# Interface edits in a nanobody against a mycobacterial DNA-deoxyinosine glycosylase

A surface that mixes nonpolar helical residues with polar and charged loops poses a chemical problem: a binder must cover the nonpolar groups without leaving the polar ones buried and unpaired. The site examined here, on the DNA repair enzyme DNA-deoxyinosine glycosylase from Mycobacteriaceae, is such a surface.

Target sequence: MTELLHGLEPILGQLPRILILGNMPSAMSLASGQYYGNPRNAFWRITGALFGFDASASYPDRVNALQAHQVAVWDVLRSCRRVGSLDSAVERDSMVPNDFAAFFTTYRTLERVVFNGAAAETNFRRLVGTPPLASVRAPSTSPAQTMRLEDKLAAWRAALEKI

Starting nanobody (VHH): QWQLVESGGGLVQAGGSLRLSCTASGFTYPRILDGWYRQTAGNEREWVAFIASDGTYDYADSVKGRFTISRDNAKNTVYLQMNSLKPEDTAVYYCATLTGGGRGGLSWGQGTPVTVSS

Folding the sequences together gives this model.
């Protein structure tokens, strides 16, 4: 019987305005306990460029920078079974979403959800339902999404642009 | 039956070095990620370093520049070279691996204690 993988606790400040959702942390993220822990994942380079922090800074400093810009980070899945590290390897019948109803009730300052990749948006809509906030999908920051970094950056800038 | 066997722990003075070894055997599926973790009494295990089968590696901020992870595939062994050791590095060190078969989380060794005296 395959063991359940459990996701990470969210990155949160007091007054988040944007929630970024991935699907499930990668093997490297679960191993380190750090969001987007694969050095080849573009998330920190993209957010660093957009928010003006050093992507190579310590993890706590990067987290603090997101919080200072009112950005929360979480994943759609609380738990699942998966072979390897890819979203395509997640067993569909094992997916358990996080409790977003409770989350949105608690963090009423949220204005937008940004889905990091197609799997996050698809699974959110299937498992949770229609987002109760404005939402947009950005290209996955995973190296498995082969779009050039400059094109990902442009798409993420549009997704994270102030309302 | 798979095994992960750690060795190389012990007592060392601050500023000293140790090299930990973790030898893997009996895994049915390829190992895709090997890691080192450490645990002090009453605390959760803390990630130290990983090395993936594609050569990607990373370190916890607290050990960057002092610790080096490496792998010898011919011996199925992963190493943690620990230099410039500090008393706060005192812990039980565990190796762990994730296989490509997708059986869930990490498979763990039994641990090797490291004590760094001031």
């Amino acid at each position: 019987m395959t063991e359940l993988l459990h996701g990470l606790e969210p990155i949160l400040g007091q007054l988040p305005r944007i929630l970024i959702l991935g699907n499930m942390p990668s093997a490297m993220s679960l191993a380190s306990g750090q969001y987007y822990g694969n050095p080849r994942n573009a998330f920190w380079r993209i957010t660093g460029a957009l928010f003006g922090f050093d992507a190579s800074a310590s993890y706590p400093d990067r987290v603090n920078a997101l919080q200072a810009h009112q950005v929360a980070v979480w994943d759609v899945l609380r738990s699942c079974r998966r072979v390897g590290s890819l979203d395509s390897a997640v067993e569909r019948d094992s997916m358990v979403p996080n409790d977003f109803a409770a989350f949105f009730t608690t963090y009423r300052t949220l204005e937008r959800v940004v889905f990091n990749g197609a799997a996050a948006e698809t699974n959110f809509r299937r498992l949770v339902g229609t987002p109760p906030l404005a939402s947009v999908r950005a290209p996955s920051t995973s190296p498995a999404q082969t779009m050039r970094l400059e094109d990902k950056l442009a798409a993420w800038r549009a997704a994270l642009e102030k309302i | 039956q798979w095994q992960l066997v750690e060795s190389g722990g012990g007592l060392v003075q601050a500023g000293g070095s140790l090299r930990l070894s973790c030898t893997a055997s009996g895994f049915t599926y390829p190992r895709i990620l090997d890691g080192w973790y450490r645990q002090t009494a009453g605390n959760e295990r803390e990630w130290v370093a990983f090395i993936a089968s594609d050569g990607t590696y990373d370190y916890a901020d607290s050990v960057k520049g002092r610790f080096t992870i490496s792998r010898d595939n011919a011996k199925n062994t992963v190493y943690l070279q620990m230099n410039s050791l500090k008393p706060e590095d005192t812990a039980v060190y565990y190796c762990a691996t994730l296989t490509g078969g997708g059986r869930g989380g990490l498979s763990w060794g039994q641990g090797t204690p490291v004590t760094v005296s001031s």

All structures and binding outcomes below are computed, and none is measured. Each candidate is compared with the reference, the best design up to that point. Numbering is sequential along each chain and follows no antibody scheme.

In the starting model, binder L33, Y37, W47, F50 and L98 cover a helical patch formed by target A27, M28, A31 and S32. Binder D54, T56 and D58 meet the target loop at P39 and R40, while binder D61 contacts target S58 and Y59.

## I32S and G105N

With I32S in CDR1 and G105N in CDR3, the candidate ranks far better than the starting design. Binder G105 only grazes target E3 and L5, whereas N105 hydrogen-bonds to the backbone of target H6 and rests against L30. Position 32 gives up its packing on target G84, the pose shifts, and binder F50 gains contact with target A31. An amide suits exposed backbone, making N105 the likelier contributor, although the edits are not separated here. Both are carried forward.

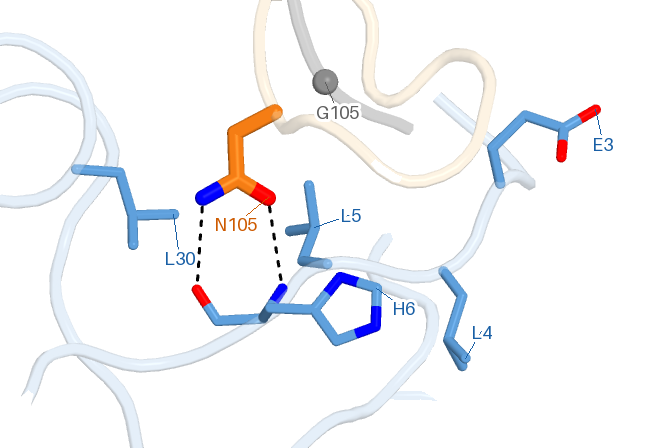
G105N beside target E3, L5, H6 and L30, with the old side chain in gray, the new one in orange and target residues in blue. The close-ups each come from a single predicted structure, whose polar contacts are dashed; some don't hold up in repeat predictions, and the text doesn't count them.

## S32F and D54M

Predicted binding is far weaker when S32F in CDR1 is combined with D54M in CDR2. In the reference, binder S32 brushes target A27 and S85, and binder D54 lies loosely against target M28 and R40. The candidate cannot be placed reliably, so its contacts are unknown. Removing a carboxylate near an arginine may be costly, but either nonpolar replacement could be responsible.

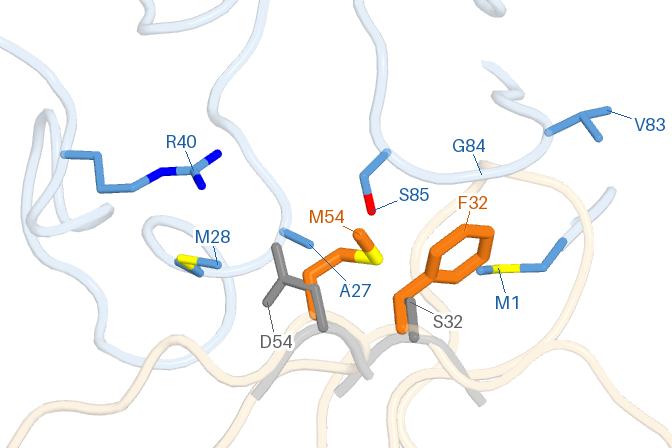
S32F and D54M laid onto the earlier design's pose, near target A27, M28, R40 and S85.

## Y29E and N105R

The pairing of Y29E in CDR1 with N105R in CDR3 is predicted to be strongly deleterious. Binder Y29 has only a glancing contact with target M1, while binder N105 engages target H6 and L30. No dependable pose emerges after the edits. A long, charged arginine probably cannot reproduce the short amide's hydrogen-bond geometry, although the new glutamate may also contribute.

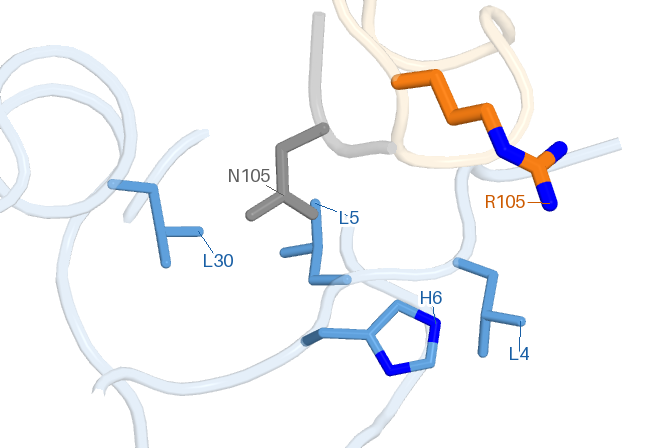
N105R with target L4, L5, H6 and L30.

## F50K and G101H

The candidate carrying F50K in CDR2 and G101H in CDR3 ranks far worse. The ring of binder F50 covers target M28, A31 and S32 in the reference, and binder G101 just reaches target E3. The new binding mode is too uncertain to interpret. A lysine charge plausibly suits this largely nonpolar patch poorly, but its effect cannot be separated from that of the histidine.

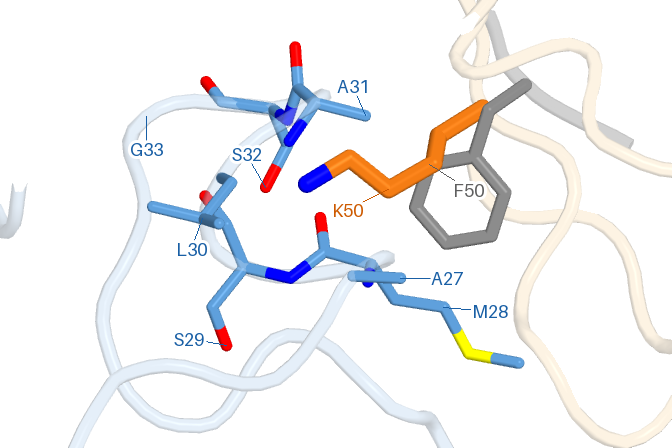
F50K laid onto the earlier design's pose, beside target residues A27 to G33.

## S32R and G100R

The modelled interface deteriorates sharply with S32R in CDR1 and G100R in CDR3. Binder position 32 trades faint contacts with target A27 and S85 for equally faint ones with V83 and G84. Binder G100 skims target E3 and L4, but R100 finds no lasting partner. Binder L33 also leaves target A31, and binder N105 loses its hydrogen bond to target H6. The arginines appear to disturb existing contacts without supplying a salt bridge in return.

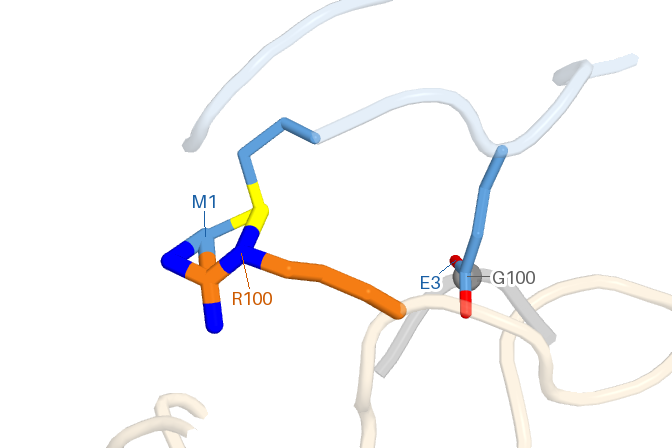
G100R near target M1 and E3, with the old binder laid onto the new pose.

## T99W and G100K

Adjacent CDR3 edits, T99W and G100K, give much lower predicted affinity. Binder W99, like the threonine before it, makes no stable contact, while K100 lies against target V83 in a shifted pose. Binder F50 loses target A31 and S32, and the bond from binder N105 to target H6 breaks. The new lysine contact seems too little to offset these losses.

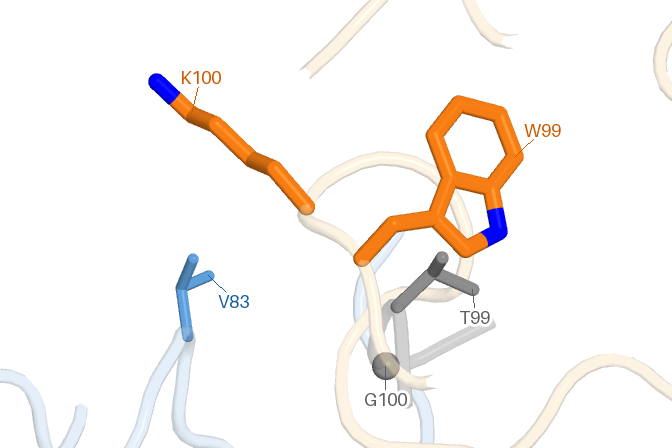
T99W and G100K with target V83, the old binder laid onto the new pose.

## G102H

On its own, G102H in CDR3 ranks worse. The glycine lightly touches target E3 and L4, whereas the histidine has no consistent contact. As the pose moves, binder L33 and F50 both lose target A31, and F50 also loses target S32. Glycine's small size or backbone freedom may allow a loop shape that keeps the helical patch covered.

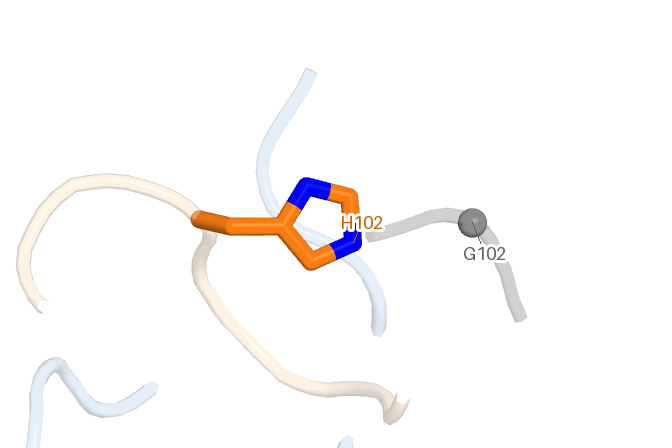
G102H with the old binder laid onto the new pose and no target residue close enough to draw.

## T56S and N105G

Combining T56S in CDR2 with N105G in CDR3 makes predicted binding far weaker. Binder S56 retains the threonine's packing on target M28 and P39. Binder G105, however, gives up target H6 and L30 for marginal contact with E3 and L5. The pose shifts, separating binder F50 from target A31 and binder D58 from target P39. Loss of the asparagine is the more plausible cause, although T56S is not tested alone.

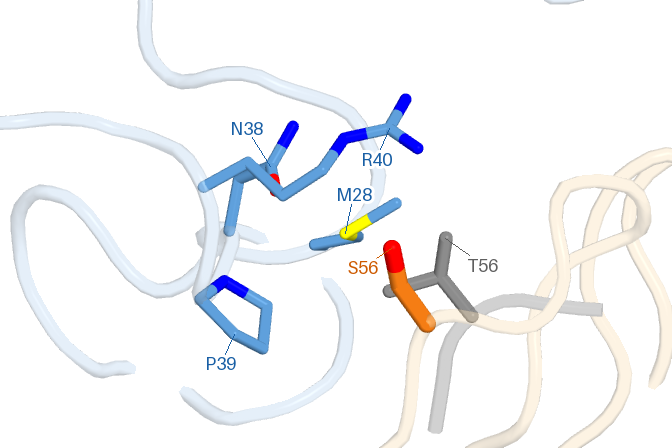
T56S beside target M28, N38, P39 and R40.

## S32M and G100L

Together, S32M in CDR1 and G100L in CDR3 are predicted to be highly deleterious. Both replace small residues at the fringe of the interface, and the candidate has no reliable placement from which to read contacts. Leucine joins arginine and lysine as large residues at binder position 100 in poorly ranked candidates. This suggests limited room, though each comes with a second edit.

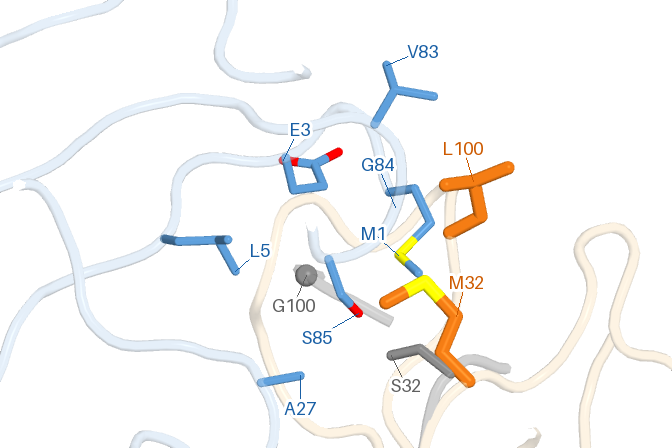
S32M and G100L laid onto the earlier design's pose, near target E3, A27, V83, G84 and S85.

## S53D and D58A

The modelled interface improves with the CDR2 edits S53D and D58A. Binder position 53 has no steady contact before or after, and A58 touches target P39 more lightly than D58 does. In the shifted pose, binder N105 gains packing on target E3, while binder L33, Y37 and F50 lose theirs on target A31. Removing a carboxylate beside a nonpolar proline might help, but the contacts do not clearly explain the gain. This candidate becomes the reference.

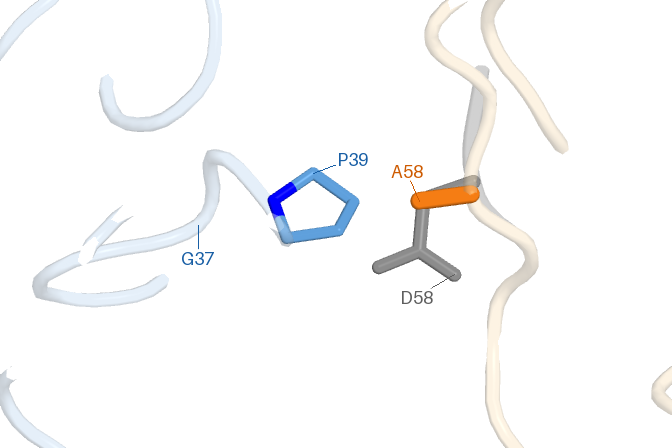
D58A with target G37 and P39.

## D54E and R103L

Predicted affinity is lower with D54E in CDR2 and R103L in CDR3. In the current reference, binder D54 forms a salt bridge with target R40, but the longer E54 only grazes target M28 and R40. Binder R103 packs against target R82, whereas L103 makes slight contact with target L5 and L30. The salt bridge appears to depend on reach as well as charge, though either lost interaction could explain the ranking.

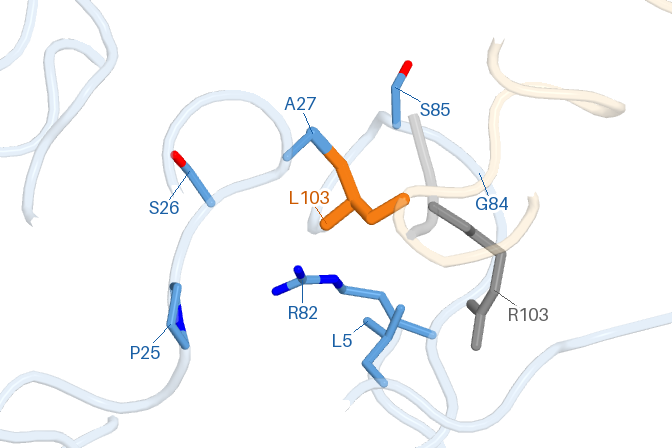
R103L among target L5, A27, R82, G84 and S85.

## S32I

Restoring the starting CDR1 residue through S32I is predicted to be neutral. Neither serine nor isoleucine holds a target contact in this pose, and added packing between binder F50 and target P39 brings no clear benefit. This tolerance supports G105N as the source of the earlier gain, although the background now differs. The reference keeps its serine.

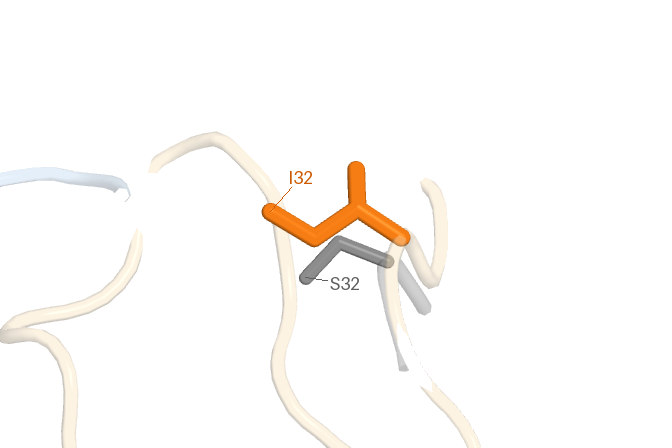
S32I, with no target residue near enough to be shown.

## G100S

The single CDR3 edit G100S yields far stronger predicted binding. Its own contacts remain light, extending from target V83 and G84 to include S85 and L86. The larger changes lie elsewhere: binder S32 now hydrogen-bonds to target S85, and binder L98 packs on target G84 and S85. Serine may steady CDR3 against this loop without the bulk of arginine, lysine or leucine. The edit is carried forward.

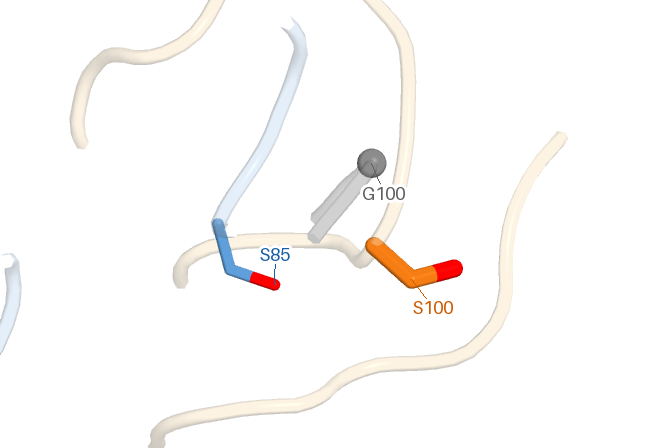
G100S beside target S85.

## Y57K

With Y57K in CDR2, the candidate ranks far worse. Tyrosine and lysine alike only brush target P39. Binder A58 gains packing on that proline, but binder S32 and L98 lose their hold on the target loop at G84 and S85. The local contacts do not account for so large an effect, and the tyrosine may instead support the binder's conformation or orientation.

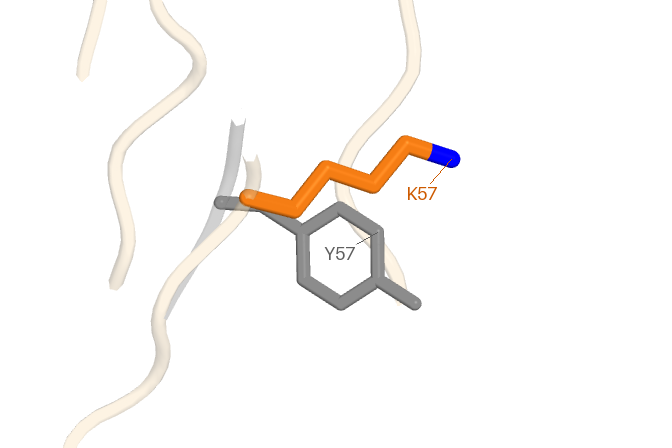
Y57K, with no target residue within drawing range.

## F50S and Y57S

Replacing CDR2 aromatics through F50S and Y57S gives far lower predicted affinity. Binder F50 spans target M28 and P39, whereas S50 retains only M28, and position 57 stays peripheral. Binder T56 moves from target M28 to R40, while binder A58 picks up M28. The bond from binder S32 to target S85 disappears, as does the packing of binder L98 on target G84. These last losses resemble those of Y57K, so the decline cannot be assigned to F50S alone.

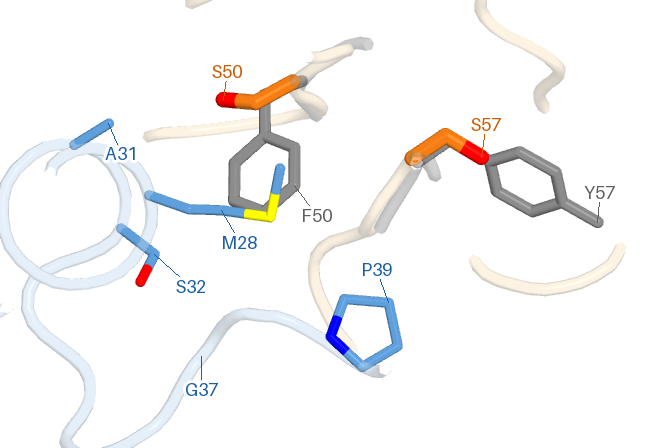
F50S and Y57S with target M28, A31, S32, G37 and P39.

## The design carrying I32S, S53D, D58A, G100S and G105N

The G100S candidate is the best of the series. It ranks far better than the start, and its interface is predicted with confidence.

Final sequence: QWQLVESGGGLVQAGGSLRLSCTASGFTYPRSLDGWYRQTAGNEREWVAFIADDGTYAYADSVKGRFTISRDNAKNTVYLQMNSLKPEDTAVYYCATLTSGGRGNLSWGQGTPVTVSS

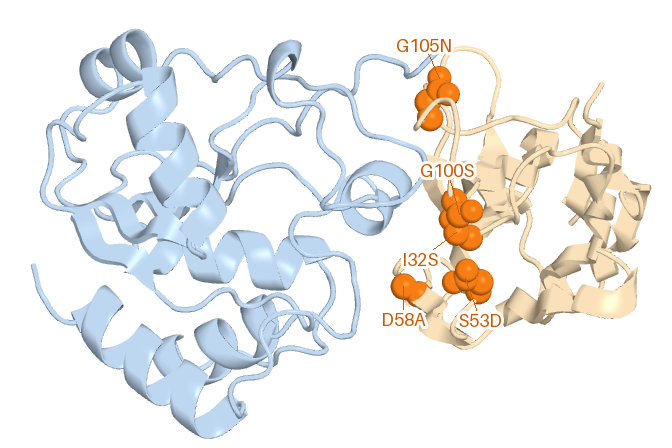
The whole final complex, with the target in pale blue, the binder in pale orange and side chains that differ from the start as orange spheres.

## What the predictions favor

On the target helix, the predictions favor nonpolar and aromatic cover. Binder L33 lies on target A27 and M28, binder W47 on target A31 and S32, and binder F50 and T56 span target M28 and P39. Polar groups have matching partners: binder Y37 and D61 hydrogen-bond to the backbone of target A31 and Y59, respectively, and binder D54 pairs with target R40. Target E3 forms a salt bridge with binder R103 and packs against binder N105, where asparagine appears preferable to glycine or arginine.

The target loop at G84 and S85 is held through close approach, with packing from binder L98, backbone hydrogen bonds from binder T99 and G102, and a hydrogen bond from binder S32. Single edits favor serine over glycine at binder position 100, glycine over histidine at 102 and tyrosine over lysine at 57, apparently through their effects on other contacts. Paired edits suggest, less firmly, keeping binder D53 with A58 and avoiding large side chains at 100, loss of the aromatic ring at 50 and replacement of the aspartate at 54.